Engineer: The target is 8-oxo-dGTP diphosphatase from a Planctomycetaceae bacterium: MRLFVQKGGNMSPSFQRGRRCGVIALIQRDQRWLVIRRAATVEAPGSCCFAGGSIEPGESESEAVCREVAEELGLQAQAVRRLWESTTAWDVDLAWWLVSVSATAQITANPREVAAIYWLTLEEISELPDLLSSNREFLDAWRQGVFTLPGEQ

The starting design is a 68-residue minibinder: SLEERVLRGLATVVPRQLWGLDIAAEALEGKYPGDPEKFARELSKAAERRLGEAEREMEEVLEAARRS

Predicted starting complex, target first:
């Protein structure tokens, strides 16, 4: 049948070579999602975003997302599944991952990167005035039904 | 070897600093409508900060590699 042709070329799991790639962690507790407020000493200080960062050479996406969660939040995490992918206006490819952590694990936020932590519903996150635009795109895609999240109907 | 340790350290510094610049561009996008010169100046400031951070991290990579 056909279907071996990837429409749009390089937008699915074959991120373009030479393009910068990052991972974003979606962590849920009791139907609320973990959002950080960025520290004063990092770029976009005081903005809100999901935890995440760049993929290092030789790292898989699941390795990178677990590493970033450990570095920023002090949490041991399990990468559960890839939720979505996007490309920012600045040609950064992002992989969005569902990540699980122990329900009782305590967050030890890295103060060089994280000023505050919030557990928010998706609606509350969508209303944040200082959410990074790539994260707003994720919420827009969720609202359009492009992908589903655990616990939603 | 020293060279291998230095290259390994650089492989983590560079992507981290480029990620920071991408975040800066994202945060500045649309912030100064009608003033592209201010957008460019603010992004240039972020790039200068990223360069300074990269230089400091590279010095730490070299120092750590020498102690090994």
């Amino acid at each position: 049948m056909r279907l071996f042709v990837q429409k749009g070329g390089n937008m699915s799991p074959s991120f373009q070579r030479g393009r910068r790639c990052g991972v974003i962690a979606l962590i849920q507790r009791d139907q609320r999602w973990l959002v950080i407020r960025r520290a004063a000493t990092v770029e976009a200080p005081g903005s809100c975003c999901f935890a995440g960062g760049s993929i290092e050479p030789g790292e898989s996406e699941s390795e990178a997302v677990c590493r970033e969660v450990a570095e920023e939040l002090g949490l041991q995490a399990q990468a559960v599944r890839r939720l979505w992918e996007s490309t920012t206006a600045w040609d950064v490819d992002l992989a969005w991952w569902l990540v699980s952590v122990s329900a009782t694990a305590q967050i030890t936020a890295n103060p060089r990167e994280v000023a505050a932590i919030y557990w928010l519903t998706l609606e509350e996150i969508s209303e944040l005035p200082d959410l990074l635009s790539s994260n707003r795109e994720f919420l827009d895609a969720w609202r359009q039904g492009v992908f589903t999240l655990p616990g939603e109907q | 070897s020293l060279e291998e340790r230095v290259l390994r350290g650089l492989a983590t510094v560079v992507p981290r600093q480029l990620w920071g610049l991408d975040i800066a561009a994202e945060a500045l996008e649309g912030k100064y409508p009608g003033d592209p010169e201010k957008f460019a100046r603010e992004l240039s400031k972020a790039a200068e900060r990223r360069l300074g951070e990269a230089e400091r991290e590279m010095e730490e990579v070299l120092e750590a590699a020498r102690r090994s």

What does the site look like?

Analyst: The target offers a strand surface, including G22, I24, G53, S54, V92 and L94, bordered by loops carrying R20, E43, A44, E56, P57, W90 and L132. S133 and S134 sit in a helix. The binder lays its first helix across this site, while its second contributes F39 against target W90, and R49 and R50 in salt bridges with target E43. All structures and outcomes here are computed, with each verdict coming from a model's prediction and none from an experiment.

Engineer: The starting design is the incumbent. In its first helix, E26 hydrogen-bonds to target S133 and S134, backbone included. Is predicted binding up, down or flat after E26D?

Analyst: Down. The model cannot place this variant with confidence, so it gives no dependable new contacts. Aspartate keeps the charge but is a methylene shorter, and probably struggles to reach the serines.

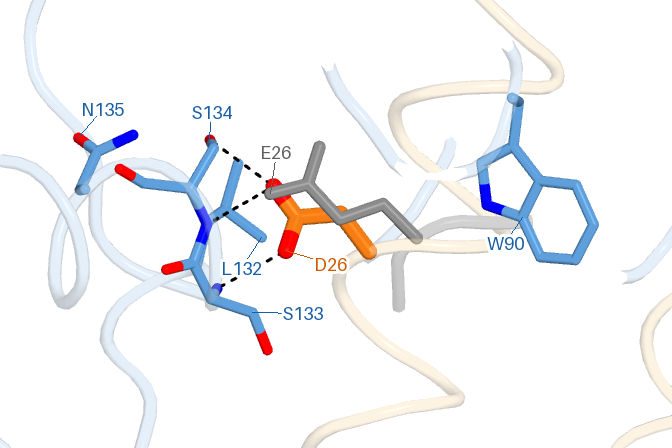
The E26D swap near target S133, S134 and N135, with the old side chain gray, the new one orange and target residues blue. In every panel, a dashed line is a polar contact in that particular model; the description keeps to bonds found in a majority of the models.

Engineer: Next door, binder A27 rests against A44 in a target loop. Does A27V favour or disfavour binding in the model?

Analyst: It strongly disfavours it, and the docking becomes uncertain. The likely reason is that the space facing A44 fits little more than a methyl group. Valine also suits a helix less well than alanine.

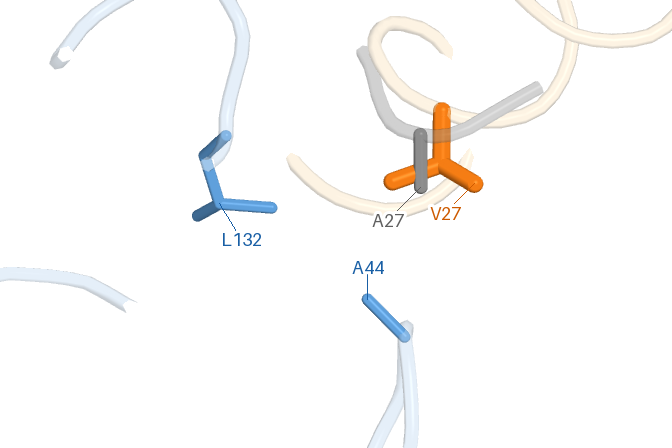
The A27V swap with target A44 and L132.

Engineer: A24, on the same binder helix, touches target E43. Which way does predicted affinity move with A24K?

Analyst: Sharply downward, with no reliable arrangement of the complex. Lysine beside a glutamate looks attractive, but a salt bridge needs room. I suspect the helix sits too close here for a long side chain.

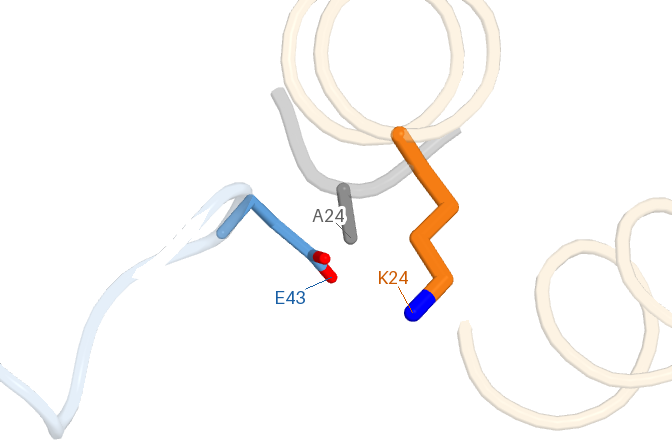
The A24K swap beside target E43.

Engineer: Earlier in that helix, T12 lies against target loop residue E56. Up, down or flat for predicted binding after T12N?

Analyst: Down, and the variant's position on the target is unresolved. Asparagine is still polar but lacks threonine's branched shape and methyl group, which may be what fits against E56.

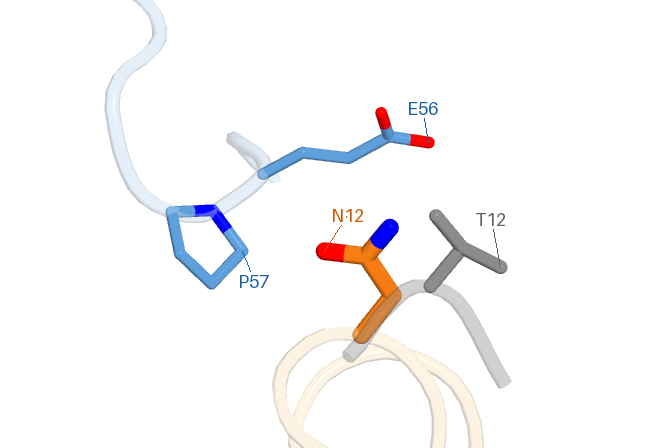
The T12N swap with target E56 and P57.

Engineer: Back to binder E26 and its hydrogen bonds with target S133 and S134. Comment on whether E26I favours or disfavours modelled binding.

Analyst: It disfavours it, and no trustworthy pose emerges. An isoleucine side chain cannot form hydrogen bonds. Taken with E26D, this suggests that the site wants both a hydrogen-bond acceptor and the length to deliver it.

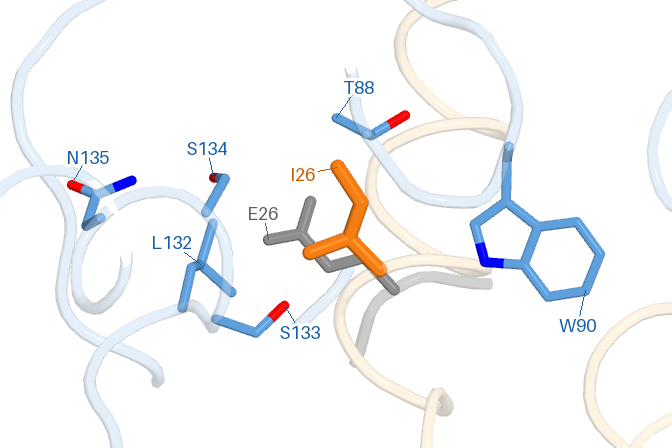
The E26I swap with target W90, L132, S133 and S134.

Engineer: D22, in the binder's first helix, forms a salt bridge with target R20 and touches V92. Where does predicted affinity go with D22N?

Analyst: It stays about where it was. N22 gives up R20, keeps V92, and now touches and hydrogen-bonds to target T88. Binder E26 also loses a hydrogen bond to S133. The new contact may offset the losses, or the salt bridge may be worth little. The incumbent stays.

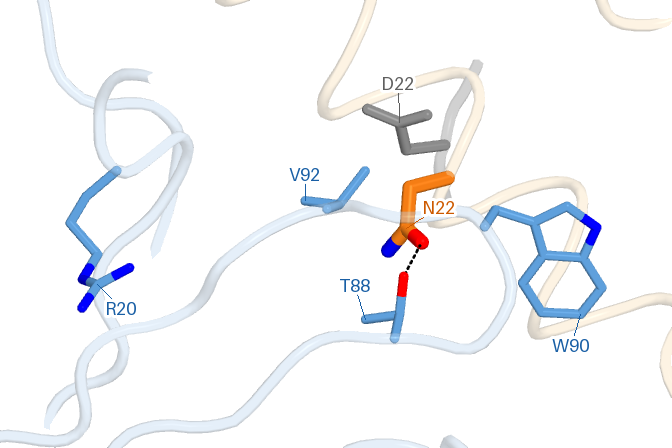
The D22N swap among target R20, T88 and V92.

Engineer: Further along, binder E29 only grazes target A89 and W90. Is predicted binding up, down or flat after E29F?

Analyst: Down. F29 does settle against W90, and binder E26 gains contact with W90 and S133, but binder F39 loses its hold on W90. The new ring may simply displace a better-placed one, so adding an aromatic contact need not be a net gain.

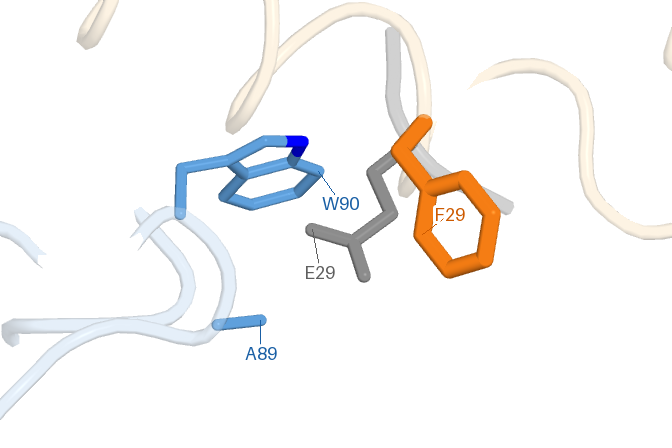
The E29F swap with target A89 and W90.

Engineer: Return to binder A24, against target E43. Does the model have A24E favouring or disfavouring binding?

Analyst: Disfavouring it heavily, with no dependable docking. Repulsion from E43 could contribute, but lysine fares very badly too. Since opposite charges give the same outcome, size is the simpler explanation.

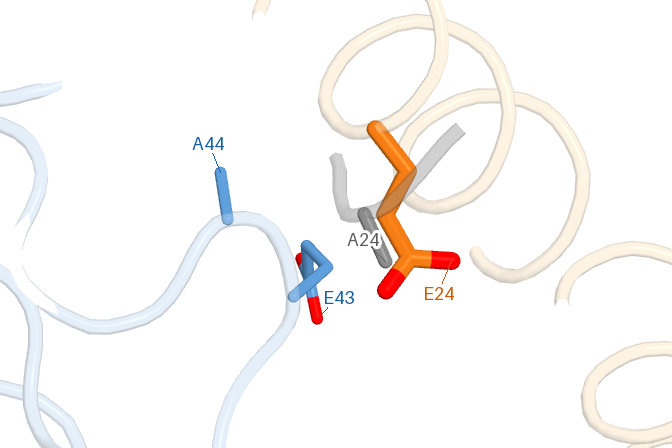
The A24E swap with target E43 and A44.

Engineer: W19, in the binder's first helix, lies over the target's strands at G22, I24, G53, S54 and L94. Which direction does computed affinity take with W19H?

Analyst: Steeply downward, and the model is unsure where the binder sits. Glycines have no side chain, so they leave space for a broad ring beside the nonpolar I24 and L94. Histidine is smaller and more polar, and probably leaves that space poorly filled.

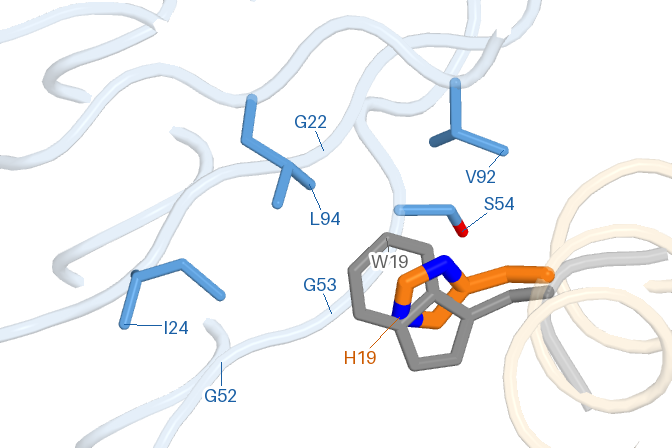
The W19H variant laid onto the earlier design's pose, with target G22, I24, G53, S54 and L94.

Engineer: Its neighbour, binder L18, leans on target R20. Predicted binding after L18P: up, down or flat?

Analyst: Far down, without a credible placement. Proline removes leucine's nonpolar reach toward R20, and its missing backbone NH can distort a helix. That could unsettle W19 as well, though this variant cannot separate the two effects.

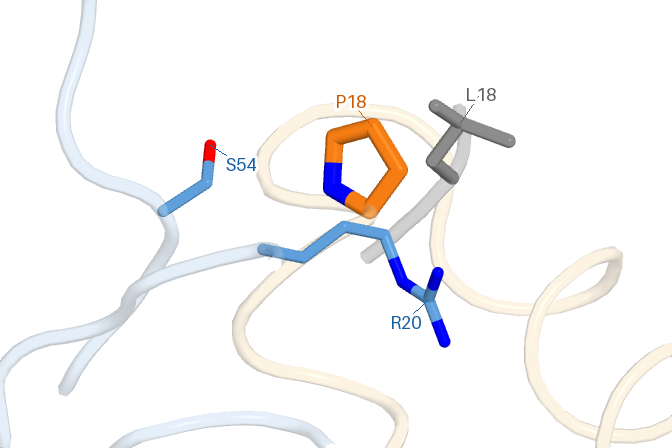
The L18P variant laid onto the earlier design's pose, with target R20 and S54.

Engineer: Take binder D22 again, salt-bridged to target R20 and touching V92. Is D22E predicted to favour or disfavour binding?

Analyst: Neither, so the incumbent stands. E22 leaves R20 despite keeping the charge, hydrogen-bonds to target T88, and lies against T88, W90 and V92. Binder E26 picks up W90, while binder T12, L18 and A24 lose their contacts with E56, R20 and E43, respectively. Both swaps at 22 trade R20 for T88 at no clear cost, so the salt bridge looks replaceable.

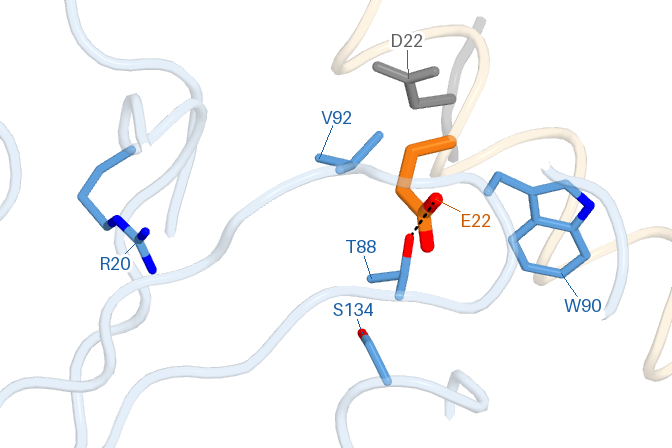
The D22E swap with target R20, T88, W90 and V92.

Engineer: P15, in the binder's first helix, just brushes target S54, I55 and P57. Which way does predicted affinity move with P15V?

Analyst: Upward, and this variant becomes the incumbent. V15 makes a firmer contact with target P57. A small branched hydrocarbon plausibly suits that nonpolar ring, and replacing proline also restores a backbone NH, which may steady the helix.

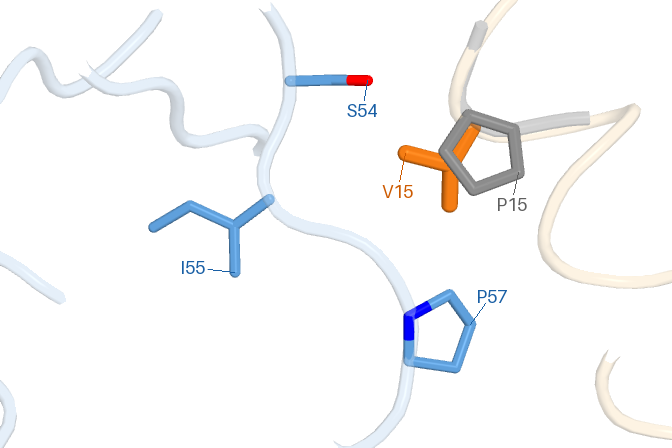
The P15V swap with target S54, I55 and P57.

Engineer: With V15 in place, consider binder A27 again, against target A44. Up, down or flat in predicted binding after A27L?

Analyst: Down by a lot. L27 still touches A44, so the contacts alone don't explain the drop. Leucine is comfortable in helices, yet it shares valine's fate, which points to bulk as the common problem.

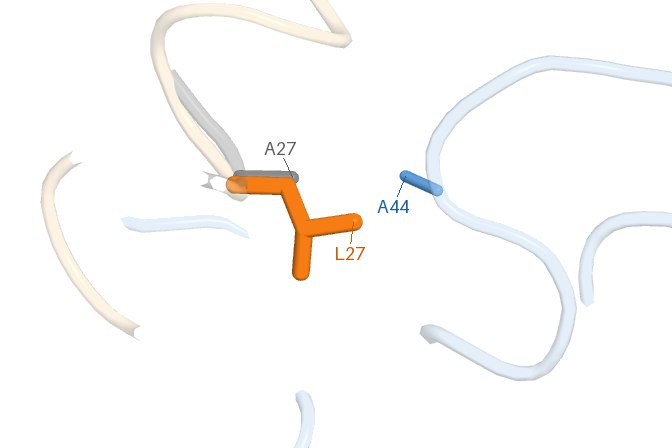
The A27L swap beside target A44.

Engineer: R41, in the binder's second helix, has no lasting contact with the target. Comment on whether R41E favours or disfavours modelled binding.

Analyst: It favours it, and the incumbent now carries V15 and E41. E41 has no lasting contact either, but elsewhere binder R8 gains a hydrogen bond to the backbone of target P57. The effect is presumably indirect, perhaps through overall charge or helix positioning; the contacts don't reveal how.

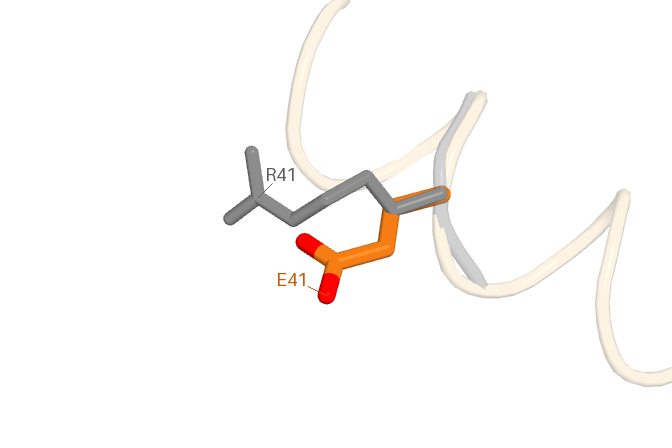
The R41E swap, with no target residue close enough to be drawn.

Engineer: That R8 sits early in the binder's first helix, bonded to the P57 backbone. Where does predicted affinity go with R8K?

Analyst: Essentially nowhere. K8 rests against target P57 without the hydrogen bond. Either long, positive side chain seems adequate, which also cautions against crediting that bond for the R41E gain. The incumbent keeps R8.

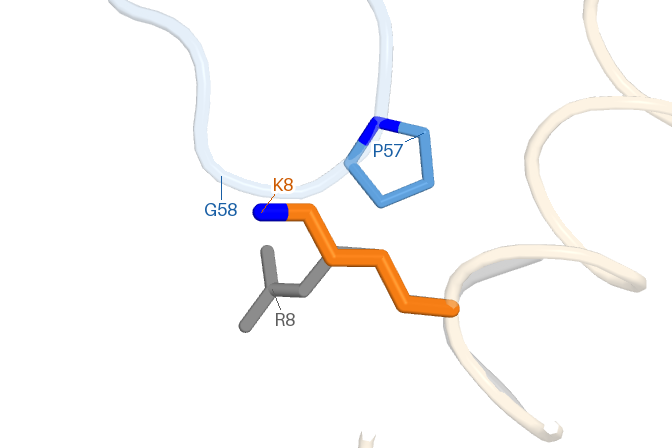
The R8K swap with target P57 and G58.

Engineer: G20, in the binder's first helix, makes only glancing contact with target E43. Is predicted binding up, down or flat after G20D?

Analyst: Up, and D20 joins the incumbent. It still only skims E43, so a direct attraction is unlikely, especially between like charges. Binder W19 regains its starting contact with target I24, and binder I23 regains L132 while leaving E43. Replacing a flexible glycine may help seat these nonpolar neighbours, but that is an inference.

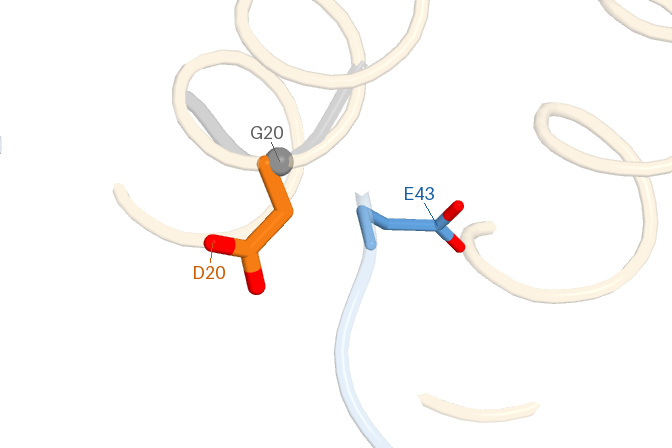
The G20D swap near target E43.

Engineer: Which design comes out best overall?

Analyst: The one combining P15V, R41E and G20D: SLEERVLRGLATVVVRQLWDLDIAAEALEGKYPGDPEKFAEELSKAAERRLGEAEREMEEVLEAARRS

It is predicted to bind far better than the starting design, and its interface is modelled with confidence. Binder W19 now also reaches target V92, and binder E29 hydrogen-bonds to target W90.

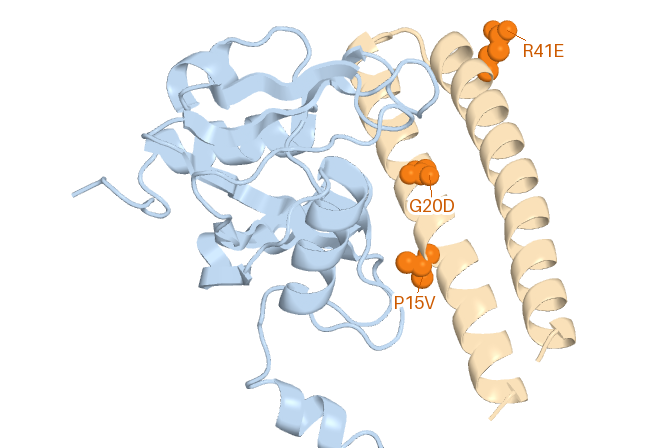
The whole final complex, with the target pale blue, the binder pale orange and side chains that differ from the start as orange spheres.

Engineer: So what does this target want from a binder?

Analyst: The predictions favour a helix with a large aromatic, W19, over the target's glycine-rich strand surface, and a glutamate at 26 that reaches S133 and S134. They favour alanines at 24 and 27 facing E43 and A44, leucine at 18 against R20, threonine at 12 beside E56, and valine at 15 near P57. Aspartate at 20 and glutamate at 41 seem to help indirectly. Position 22 tolerates asparagine or either acid, and position 8 arginine or lysine. Binder I23 on L132, F39 on W90, and R49 and R50 on E43 complete the interface, though no swap tests them.

The predictions argue against bulk at 24 or 27, a shorter or nonpolar side chain at 26, a smaller polar ring at 19, proline at 18, and a phenylalanine at 29 that may compete with F39 for target W90.